# Mutating a minibinder against ribosomal RNA small subunit methyltransferase E

The target is ribosomal RNA small subunit methyltransferase E from Buchnera aphidicola.

Target sequence, possibly a single domain: MNYPRIYYKKKINIFSNIEITDTFNCHYLKNVLRIKYKDIIIIFNNEPIDFYTKVIKINSIITLKVIKLKNNNNISPLYIHLAQVISLNKKKMNLIIQKSTELGVKEITPIYLLNKNTKINFIKNKIIEKWKKIIISACQQCRRNNLPIINQPTELNNWFIDIKNKKEKKIIFHTNANKKIKDITCKIKNIIILMGYEKGFSNEEIQSAMKNNFHVFSLGERILKMETATIAAISILQSKYGDI

Starting minibinder sequence: SVLEELLEIFEKMLFVAKEMPNNPEEFAEQMGELYEEVVRKADSSKSKDPVEKFLIRQFKEQAENFVEKMPDYDEEWVEQMEEFVEKFRKFLKQ

Structure prediction before any mutation:
Amino acid sequence: MNYPRIYYKKKINIFSNIEITDTFNCHYLKNVLRIKYKDIIIIFNNEPIDFYTKVIKINSIITLKVIKLKNNNNISPLYIHLAQVISLNKKKMNLIIQKSTELGVKEITPIYLLNKNTKINFIKNKIIEKWKKIIISACQQCRRNNLPIINQPTELNNWFIDIKNKKEKKIIFHTNANKKIKDITCKIKNIIILMGYEKGFSNEEIQSAMKNNFHVFSLGERILKMETATIAAISILQSKYGDI
Amino acid sequence: SVLEELLEIFEKMLFVAKEMPNNPEEFAEQMGELYEEVVRKADSSKSKDPVEKFLIRQFKEQAENFVEKMPDYDEEWVEQMEEFVEKFRKFLKQ
Repeated sequence: MNYPRIYYKKKINIFSNIEITDTFNCHYLKNVLRIKYKDIIIIFNNEPIDFYTKVIKINSIITLKVIKLKNNNNISPLYIHLAQVISLNKKKMNLIIQKSTELGVKEITPIYLLNKNTKINFIKNKIIEKWKKIIISACQQCRRNNLPIINQPTELNNWFIDIKNKKEKKIIFHTNANKKIKDITCKIKNIIILMGYEKGFSNEEIQSAMKNNFHVFSLGERILKMETATIAAISILQSKYGDI
Repeated sequence: SVLEELLEIFEKMLFVAKEMPNNPEEFAEQMGELYEEVVRKADSSKSKDPVEKFLIRQFKEQAENFVEKMPDYDEEWVEQMEEFVEKFRKFLKQ
């Protein structure tokens, strides 16, 4: 059986009723899923636990009673921090956010390039809230209980300053690179990957990354679309060091 | 199990609450000692099971809530403790 899965941000007390009060989830459960009295809903809240609940009241809010707990441990041992240059196409950026969540990425930093997409600053709060909803929906769909962190969009060079003292392996991809992920011989538990957008990285951007201790790697000889490159890089890393 | 041991301590707390309703100083002393036993048992647990760890924390938090309300001891407080013990017992057996 596939019970609905709902992210619940508040602290769970299993000896008290849980109340779903937000208009989005109330509408979704009542009008889209058409839940009824005694239906089962799974609640999760960043812990590796599925909280099985029974619907006990349906009004303007939905009241749930916890009836069972089950372990749900699907956390990758690899911490991937994805830094993604924001796509010119909203659908492609949404796809990257959704699929990187499904693939077990722990942290996402949207990157903008000065003088190329500077107008994004005016919509930061709206776009972040939209991406958070995509993350929640992806976690609900793929049974992932731990939400990835999504950071505020930041300019590339400012971001290099923000991560200057981080010890994690740092990788940027370029088609002319001689190194491939399979060639890494050391164990990696934490990695930062910097992925370009539709127009790729300029030579100046690659050199700036190298100055900031990014190692340049290849995803093979064919030129991959932005979303393909990001999904492939994450998949390869999860296969080598993670849970795929 | 640690959860069964915690339930046993709460059953002792419920027994004390039912047997000593009119002596507030002795009641508070005995409930305090049982609460400290709850805390010691919960904190000494070496469980690695996420569900078990969560339940131990929930039990400890409920024990604290009951002790915080103890100065206003009445029949409703005893009834709430009895309901908690019954819910917890059923939950452990499911």

All structures and changes in binding described here are computational predictions, and none is confirmed by measurement.

## p.Leu55Asn/p.Phe84Leu

With the starting design as the template, what does p.Leu55Asn/p.Phe84Leu do? The candidate is predicted to bind worse, so the template stays. Leu55, in binder helix 3, rests against target Leu69, whereas Asn55 only grazes target Ile14 and Leu69. In helix 4, Leu84 still meets target Phe15. Binder Gln58 also loses its hydrogen bond to the target's Ile12 backbone. A polar amide may suit those hydrophobic neighbours poorly, though either mutation could be responsible.

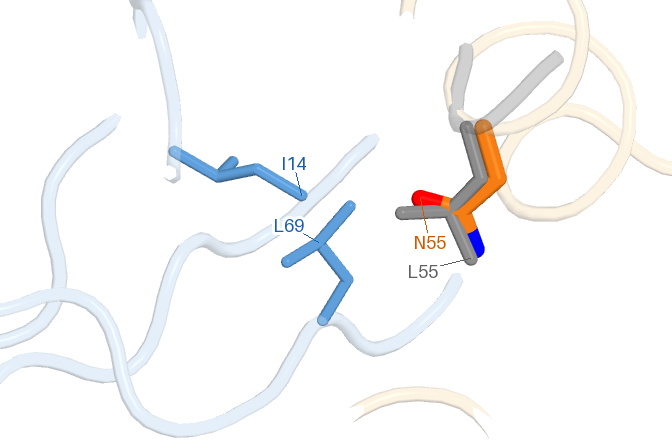
The p.Leu55Asn site, with the old side chain in gray, the new one in orange, and target Ile14 and Leu69 in blue. These views use one predicted model apiece and draw its polar contacts as dashes; the discussion ignores those that don't recur across predictions.

## p.Leu55Tyr/p.Glu61Ile

How does p.Leu55Tyr/p.Glu61Ile fare? It is also predicted to bind worse and is dropped. Tyr55 reaches target Ile14 as well as Leu69, but farther along helix 3, Ile61 cannot keep Glu61's salt bridge to target Lys11. Binder Gln58 loses its hydrogen bonds to the target backbone, and binder Phe91 leaves Leu69. These losses plausibly outweigh the added ring contact.

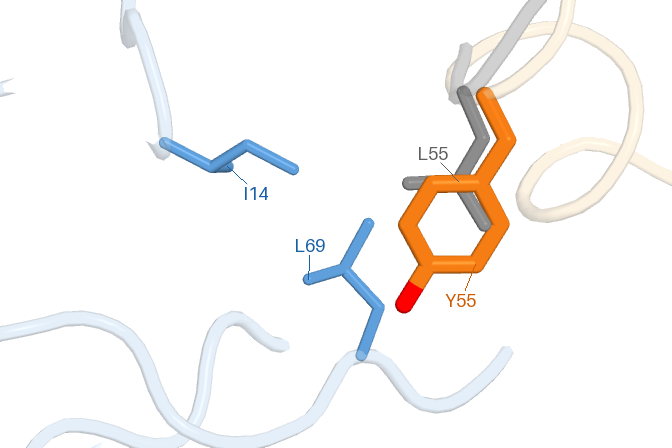
The p.Leu55Tyr site beside target Ile14 and Leu69.

## p.Leu55Phe/p.Glu61Gln

What about p.Leu55Phe/p.Glu61Gln at the same positions? Predicted binding is again worse, and the template stands. The candidate cannot be placed reliably on the target, so its contacts are unknown. Glutamine lacks the charge that pairs Glu61 with target Lys11, and phenylalanine needs more room than leucine beside target Leu69, but both explanations are conjecture.

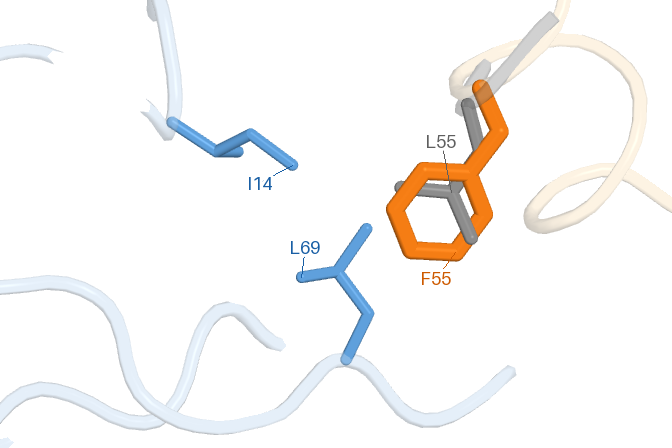
A close view of p.Leu55Phe with target Ile14 and Leu69.

## p.Pro50Phe/p.Phe84Met

What follows from p.Pro50Phe/p.Phe84Met? This candidate is predicted to bind better and becomes the template. At the start of helix 3, Pro50 lies against target Pro48, Ile49 and Asn71. Phe50 touches target Pro48 and Asn73, and its backbone hydrogen-bonds to Asn71. Met84 keeps the contact with target Phe15, while binder Lys87 gains a hydrogen bond to the target's Ile14 backbone. Replacing proline frees a backbone NH, which may help, although the mutations are not tested separately.

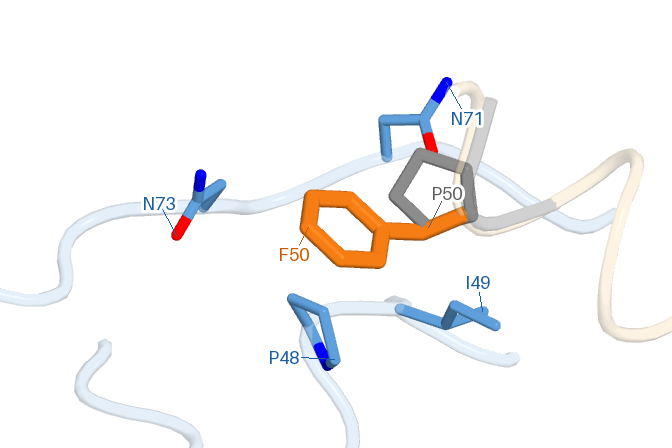
The p.Pro50Phe site among target Pro48, Ile49, Asn71 and Asn73.

## p.Phe59Thr/p.Phe91Ile

How does the template respond to p.Phe59Thr/p.Phe91Ile? Better binding is predicted, and both mutations carry forward. In helix 3, Thr59 meets target Phe15, where Phe59 has no lasting target contact. In helix 4, Phe91 spreads across target Ile14 and the strand from Val66 to Leu69, while Ile91 touches just Ile67 and Leu69. Binder Lys87 gains contact with target Lys65, and binder Gln94 loses a hydrogen bond to the Ile67 backbone. The smaller side chains may let the helices settle more comfortably.

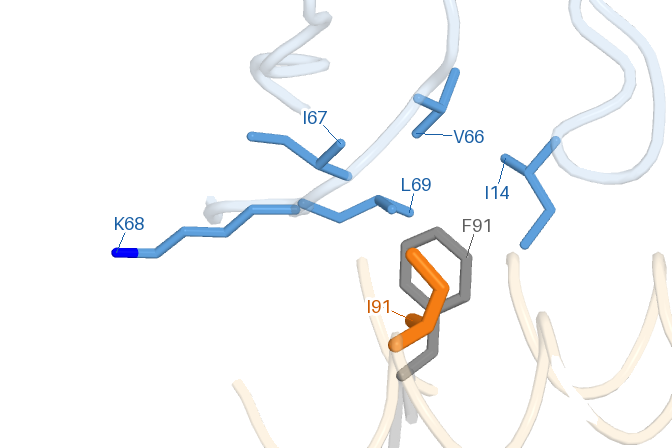
The p.Phe91Ile site with target Ile14 and Val66 through Leu69.

## p.Asp49Leu/p.Phe54Ile

What is the effect of p.Asp49Leu/p.Phe54Ile? The candidate is predicted to bind far worse and is set aside. Asp49, in the loop before helix 3, hydrogen-bonds to target Asn71, which Leu49 merely brushes. Phe54, in helix 3, sits among target Ile14, Ile49, Phe51 and Leu69, and Ile54 no longer reaches Leu69. Losing a polar anchor and underfilling this hydrophobic patch probably cost more than new contacts from binder Gln58 and Lys87 return.

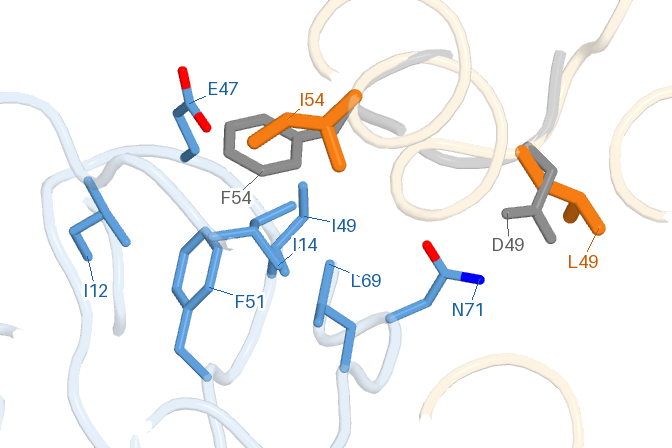
The p.Asp49Leu/p.Phe54Ile sites with target residues including Ile14, Ile49, Phe51, Leu69 and Asn71.

## p.Arg57Leu/p.Gln58Asn

Where does p.Arg57Leu/p.Gln58Asn lead? Far worse binding is predicted, so the template is retained. In its helix 3, Arg57 forms a salt bridge with target Glu47, and Gln58 hydrogen-bonds to the target backbone at Ile12 and Ile14. The candidate has no trustworthy bound arrangement to compare. Leucine cannot supply the charge pair, but this result alone cannot assign the blame.

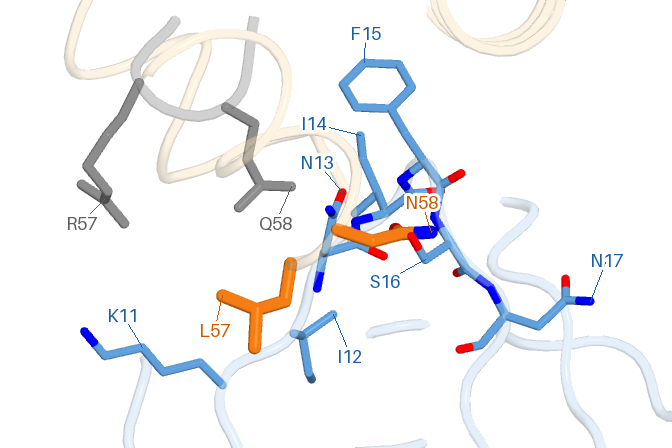
The p.Arg57Leu/p.Gln58Asn candidate laid onto the template's pose, beside target Lys11 through Asn17.

## p.Thr59Glu/p.Ile91Gln

What happens with p.Thr59Glu/p.Ile91Gln? It is predicted to bind far worse, and neither mutation is kept. Its position on the target is too uncertain to read contacts from. In the template, Thr59 touches target Phe15 and Ile91 touches target Ile67 and Leu69. A charge and an amide may be costly to bury against such nonpolar partners.

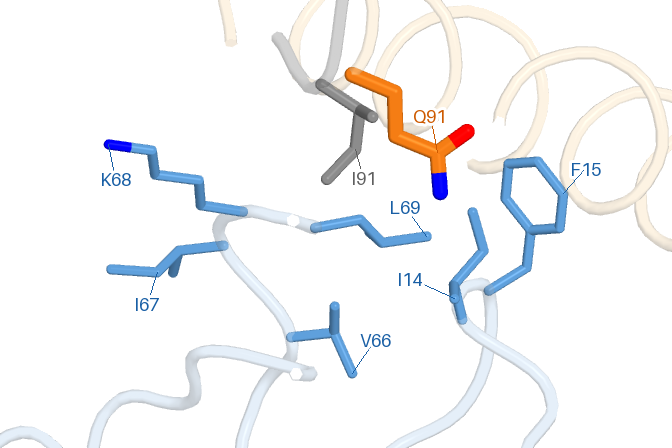
The p.Ile91Gln site overlaid on the template's pose, near target Ile14, Phe15 and Val66 through Leu69.

## p.Gln58Asn/p.Lys87Thr

How does p.Gln58Asn/p.Lys87Thr compare? Predicted to bind better, it takes over as the template. Asn58 gives up the hydrogen bond to the target's Ile12 backbone but keeps the one to Ile14, adds one to Asn13, and nestles against Asn13 and Phe15. In helix 4, Thr87 trades lysine's bonds to the target backbone at Ile14 and Val66 for a hydrogen bond to Lys65, still touching Phe15 and Lys65. Binder Phe54 also reaches target Ile12.

Shorter polar side chains may fit more closely here, and removing a positive charge near Lys65 could help. Since Asn58 is acceptable in this pairing, suspicion for the earlier loss falls on p.Arg57Leu.

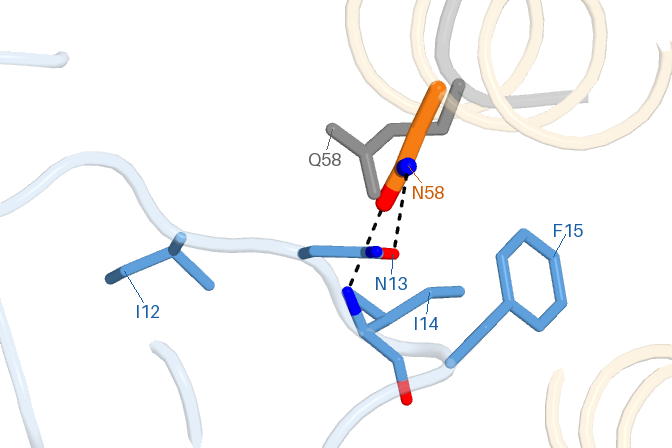
The p.Gln58Asn site alongside target Ile12, Asn13, Ile14 and Phe15.

## p.Met31Phe/p.Arg89Glu

What does p.Met31Phe/p.Arg89Glu bring? The candidate is predicted to bind about the same, and the template is unchanged. Binder positions 31, in helix 2, and 89, in helix 4, make no persistent target contact before or after, which is consistent with a neutral result.

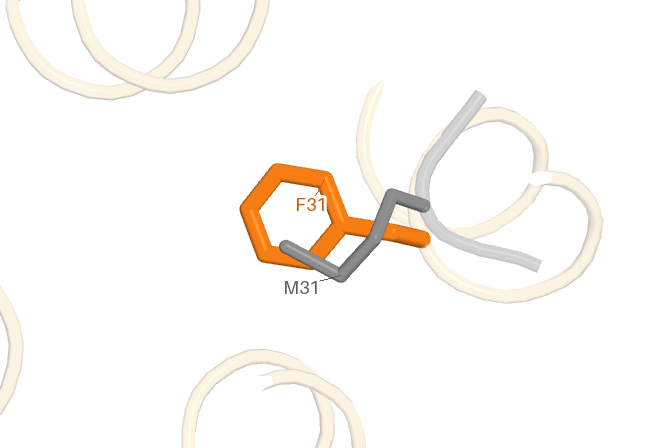
The p.Met31Phe site, with no target residue near enough to draw.

## p.Val51Ile/p.Arg57Val

How does p.Val51Ile/p.Arg57Val turn out? Predicted binding is far worse, and the candidate is discarded. No dependable complex emerges. In the template's helix 3, Val51 fits among target Ile49, Leu69, Lys70 and Asn71, where a larger isoleucine might be crowded. Val57 also removes the charge facing target Glu47. Both candidates that replace Arg57 suffer large losses, which suggests that this salt bridge matters.

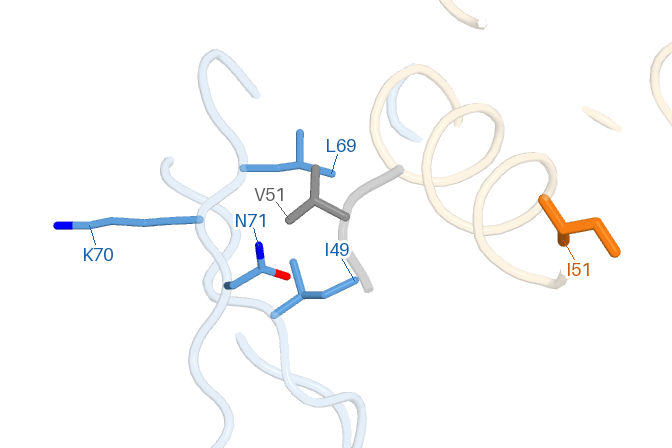
The p.Val51Ile site superimposed on the template's pose, with target Ile49, Leu69, Lys70 and Asn71.

## p.Phe50Met/p.Ile91Leu

What comes of p.Phe50Met/p.Ile91Leu? This pair is predicted to bind worse and is not adopted. Met50 keeps most of phenylalanine's contacts but misses target Asn73. Leu91 touches target Ile14 and Ile67 in place of Val66, Ile67 and Leu69. Binder Leu55 gains Ile14, while binder Thr87 stops resting against target Lys65. Both replacements are hydrophobic, so shape is the likelier issue.

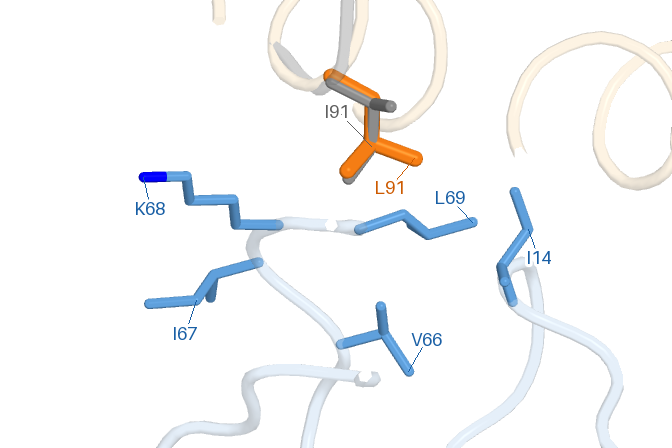
The p.Ile91Leu site next to target Ile14 and Val66 through Leu69.

## p.Phe50Leu/p.Ile91Thr

And if the same positions receive p.Phe50Leu/p.Ile91Thr? The candidate is predicted to bind far worse, leaving the template in place. Leu50 retains target Pro48 and Asn73 but loses Ile49 and the backbone hydrogen bond to Asn71. Thr91 only skims target Ile14 and Leu69. Binder Val51, Phe54 and Thr87 also lose packing against target Ile49, Ile12 and Lys65, respectively, suggesting that the interface loosens along both helices.

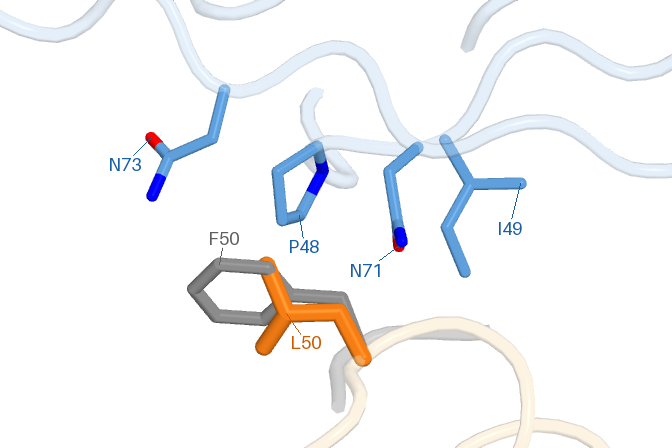
The p.Phe50Leu site with target Pro48, Ile49, Asn71 and Asn73.

## p.Phe50Pro/p.Asn58Gln/p.Thr87Lys/p.Ile91Phe

What if p.Phe50Pro/p.Asn58Gln/p.Thr87Lys/p.Ile91Phe restores four starting residues? Far worse binding is predicted, so the template holds. Pro50 loses the hydrogen bond to target Asn71, Gln58 the one to Asn13, and Lys87 the one to Lys65, although the latter two gain bonds to the target backbone. Phe91 covers more of the target than Ile91 does, a reminder that broader contact at one position need not improve a design.

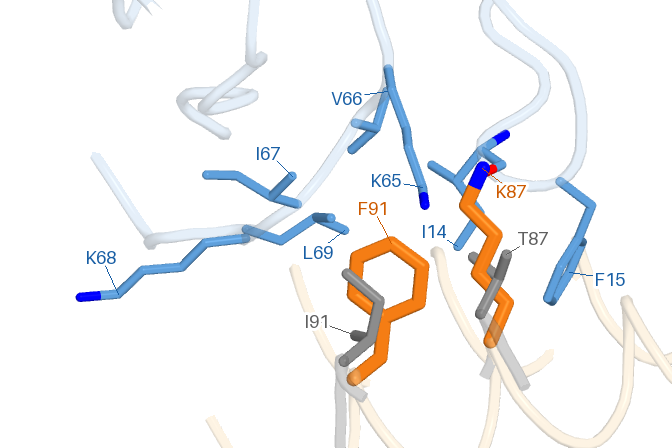
The p.Thr87Lys/p.Ile91Phe sites with target Ile14, Phe15 and Lys65 through Leu69.

## p.Phe50Pro/p.Asn58Gln

What does p.Phe50Pro/p.Asn58Gln do by itself? It is predicted to bind worse and is not retained. Pro50 again lacks the bond to target Asn71 and the contact with Asn73, and Gln58 leaves target Asn13 and Phe15. Binder Ile91 also slips away from target Val66 and Ile67. The loss is milder than with all four reversions, implying that Thr87 and Ile91, taken together, contribute too.

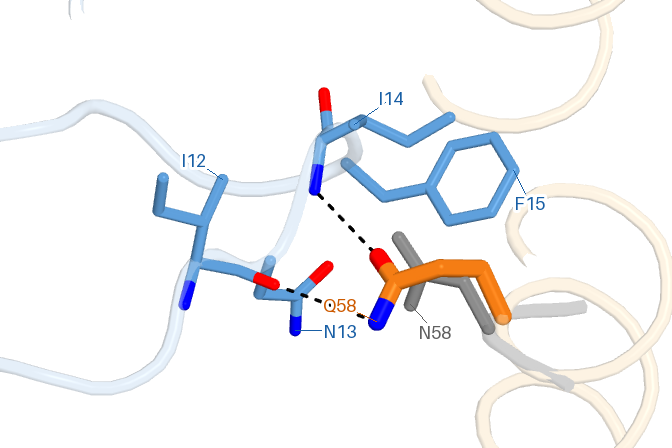
The p.Asn58Gln site beside target Ile12 through Phe15.

## p.Val51Ala/p.Glu61Ser

How does the design take p.Val51Ala/p.Glu61Ser? The prediction is for worse binding, and the template stays. Ala51 keeps its backbone hydrogen bond to target Asn71, but of valine's packing partners only Leu69 remains. Ser61 loses the salt bridge to target Lys11, and binder Ile91 parts from target Val66, Ile67 and Leu69. Reduced packing and the missing charge could each contribute.

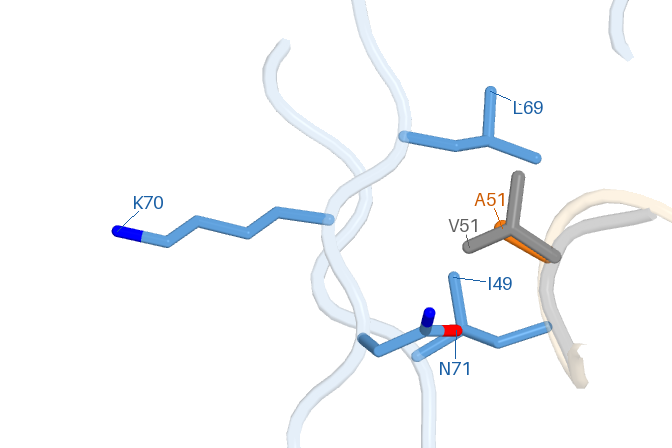
The p.Val51Ala site amid target Ile49, Leu69, Lys70 and Asn71.

## p.Phe10Leu/p.Met31Phe/p.Glu82Lys/p.Arg89Glu

What results from p.Phe10Leu/p.Met31Phe/p.Glu82Lys/p.Arg89Glu? The candidate is predicted to bind better and becomes the template. None of these positions, spread over helices 1, 2 and 4, steadily touches the target before or after, and binder Thr59 even loses target Phe15. The contacts do not explain the gain. Because p.Met31Phe/p.Arg89Glu alone is neutral, adding p.Phe10Leu/p.Glu82Lys appears to make the difference, perhaps through the binder's own fold.

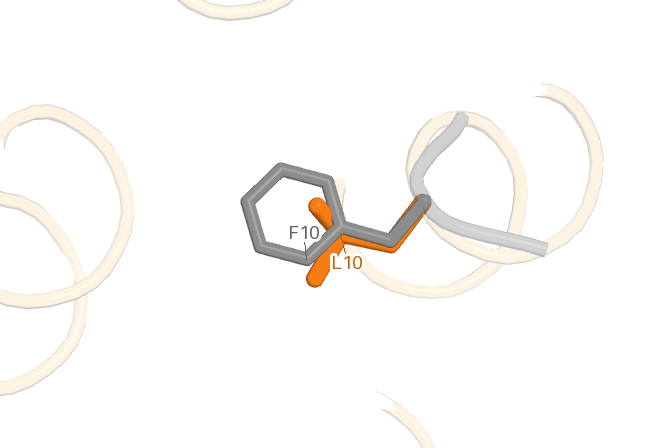
The p.Phe10Leu site, with no target residue close enough to show.

## What this target wants from a binder

The best design overall is this last template, which is predicted to bind far better than the start. It carries p.Phe10Leu/p.Met31Phe/p.Pro50Phe/p.Gln58Asn/p.Phe59Thr/p.Glu82Lys/p.Phe84Met/p.Lys87Thr/p.Arg89Glu/p.Phe91Ile.

Final sequence: SVLEELLEILEKMLFVAKEMPNNPEEFAEQFGELYEEVVRKADSSKSKDFVEKFLIRNTKEQAENFVEKMPDYDEEWVEQMKEMVETFEKILKQ

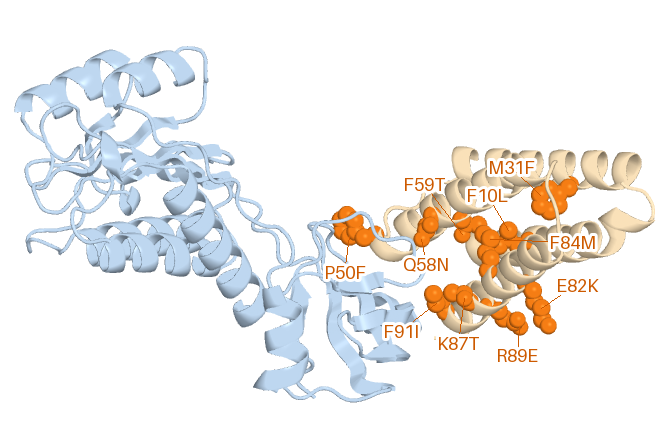
The whole final complex, with the target in pale blue, the binder in pale orange, and side chains that differ from the start as orange spheres.

The predictions favor a hydrophobic face on binder helix 3. Phe50 lays a ring against target Pro48, Ile49 and Asn73, while Val51, the aromatic Phe54 and Leu55 cover the patch around target Ile14, Ile49, Phe51 and Leu69. Polar anchors flank this face. Binder Asp49 and the backbone at 50 and 51 hydrogen-bond to target Asn71, and the amides of binder Asn58 and Gln62 engage target Asn13. Binder Arg57 and Glu61 supply opposite charges to target Glu47 and Lys11.

On helix 4, the predictions favor hydrophobic Met84 and Phe88 against target Phe15, a small hydroxyl-bearing Thr87 beside target Lys65, and a branched, nonpolar Ile91 near target Leu69.

They argue against removing the charges at binder positions 57 and 61, putting polar side chains at 55 or 91, placing rings at 55, shrinking 51 or 54, or returning proline to 50. Since every candidate changes several residues at once, these preferences for single positions remain inferences.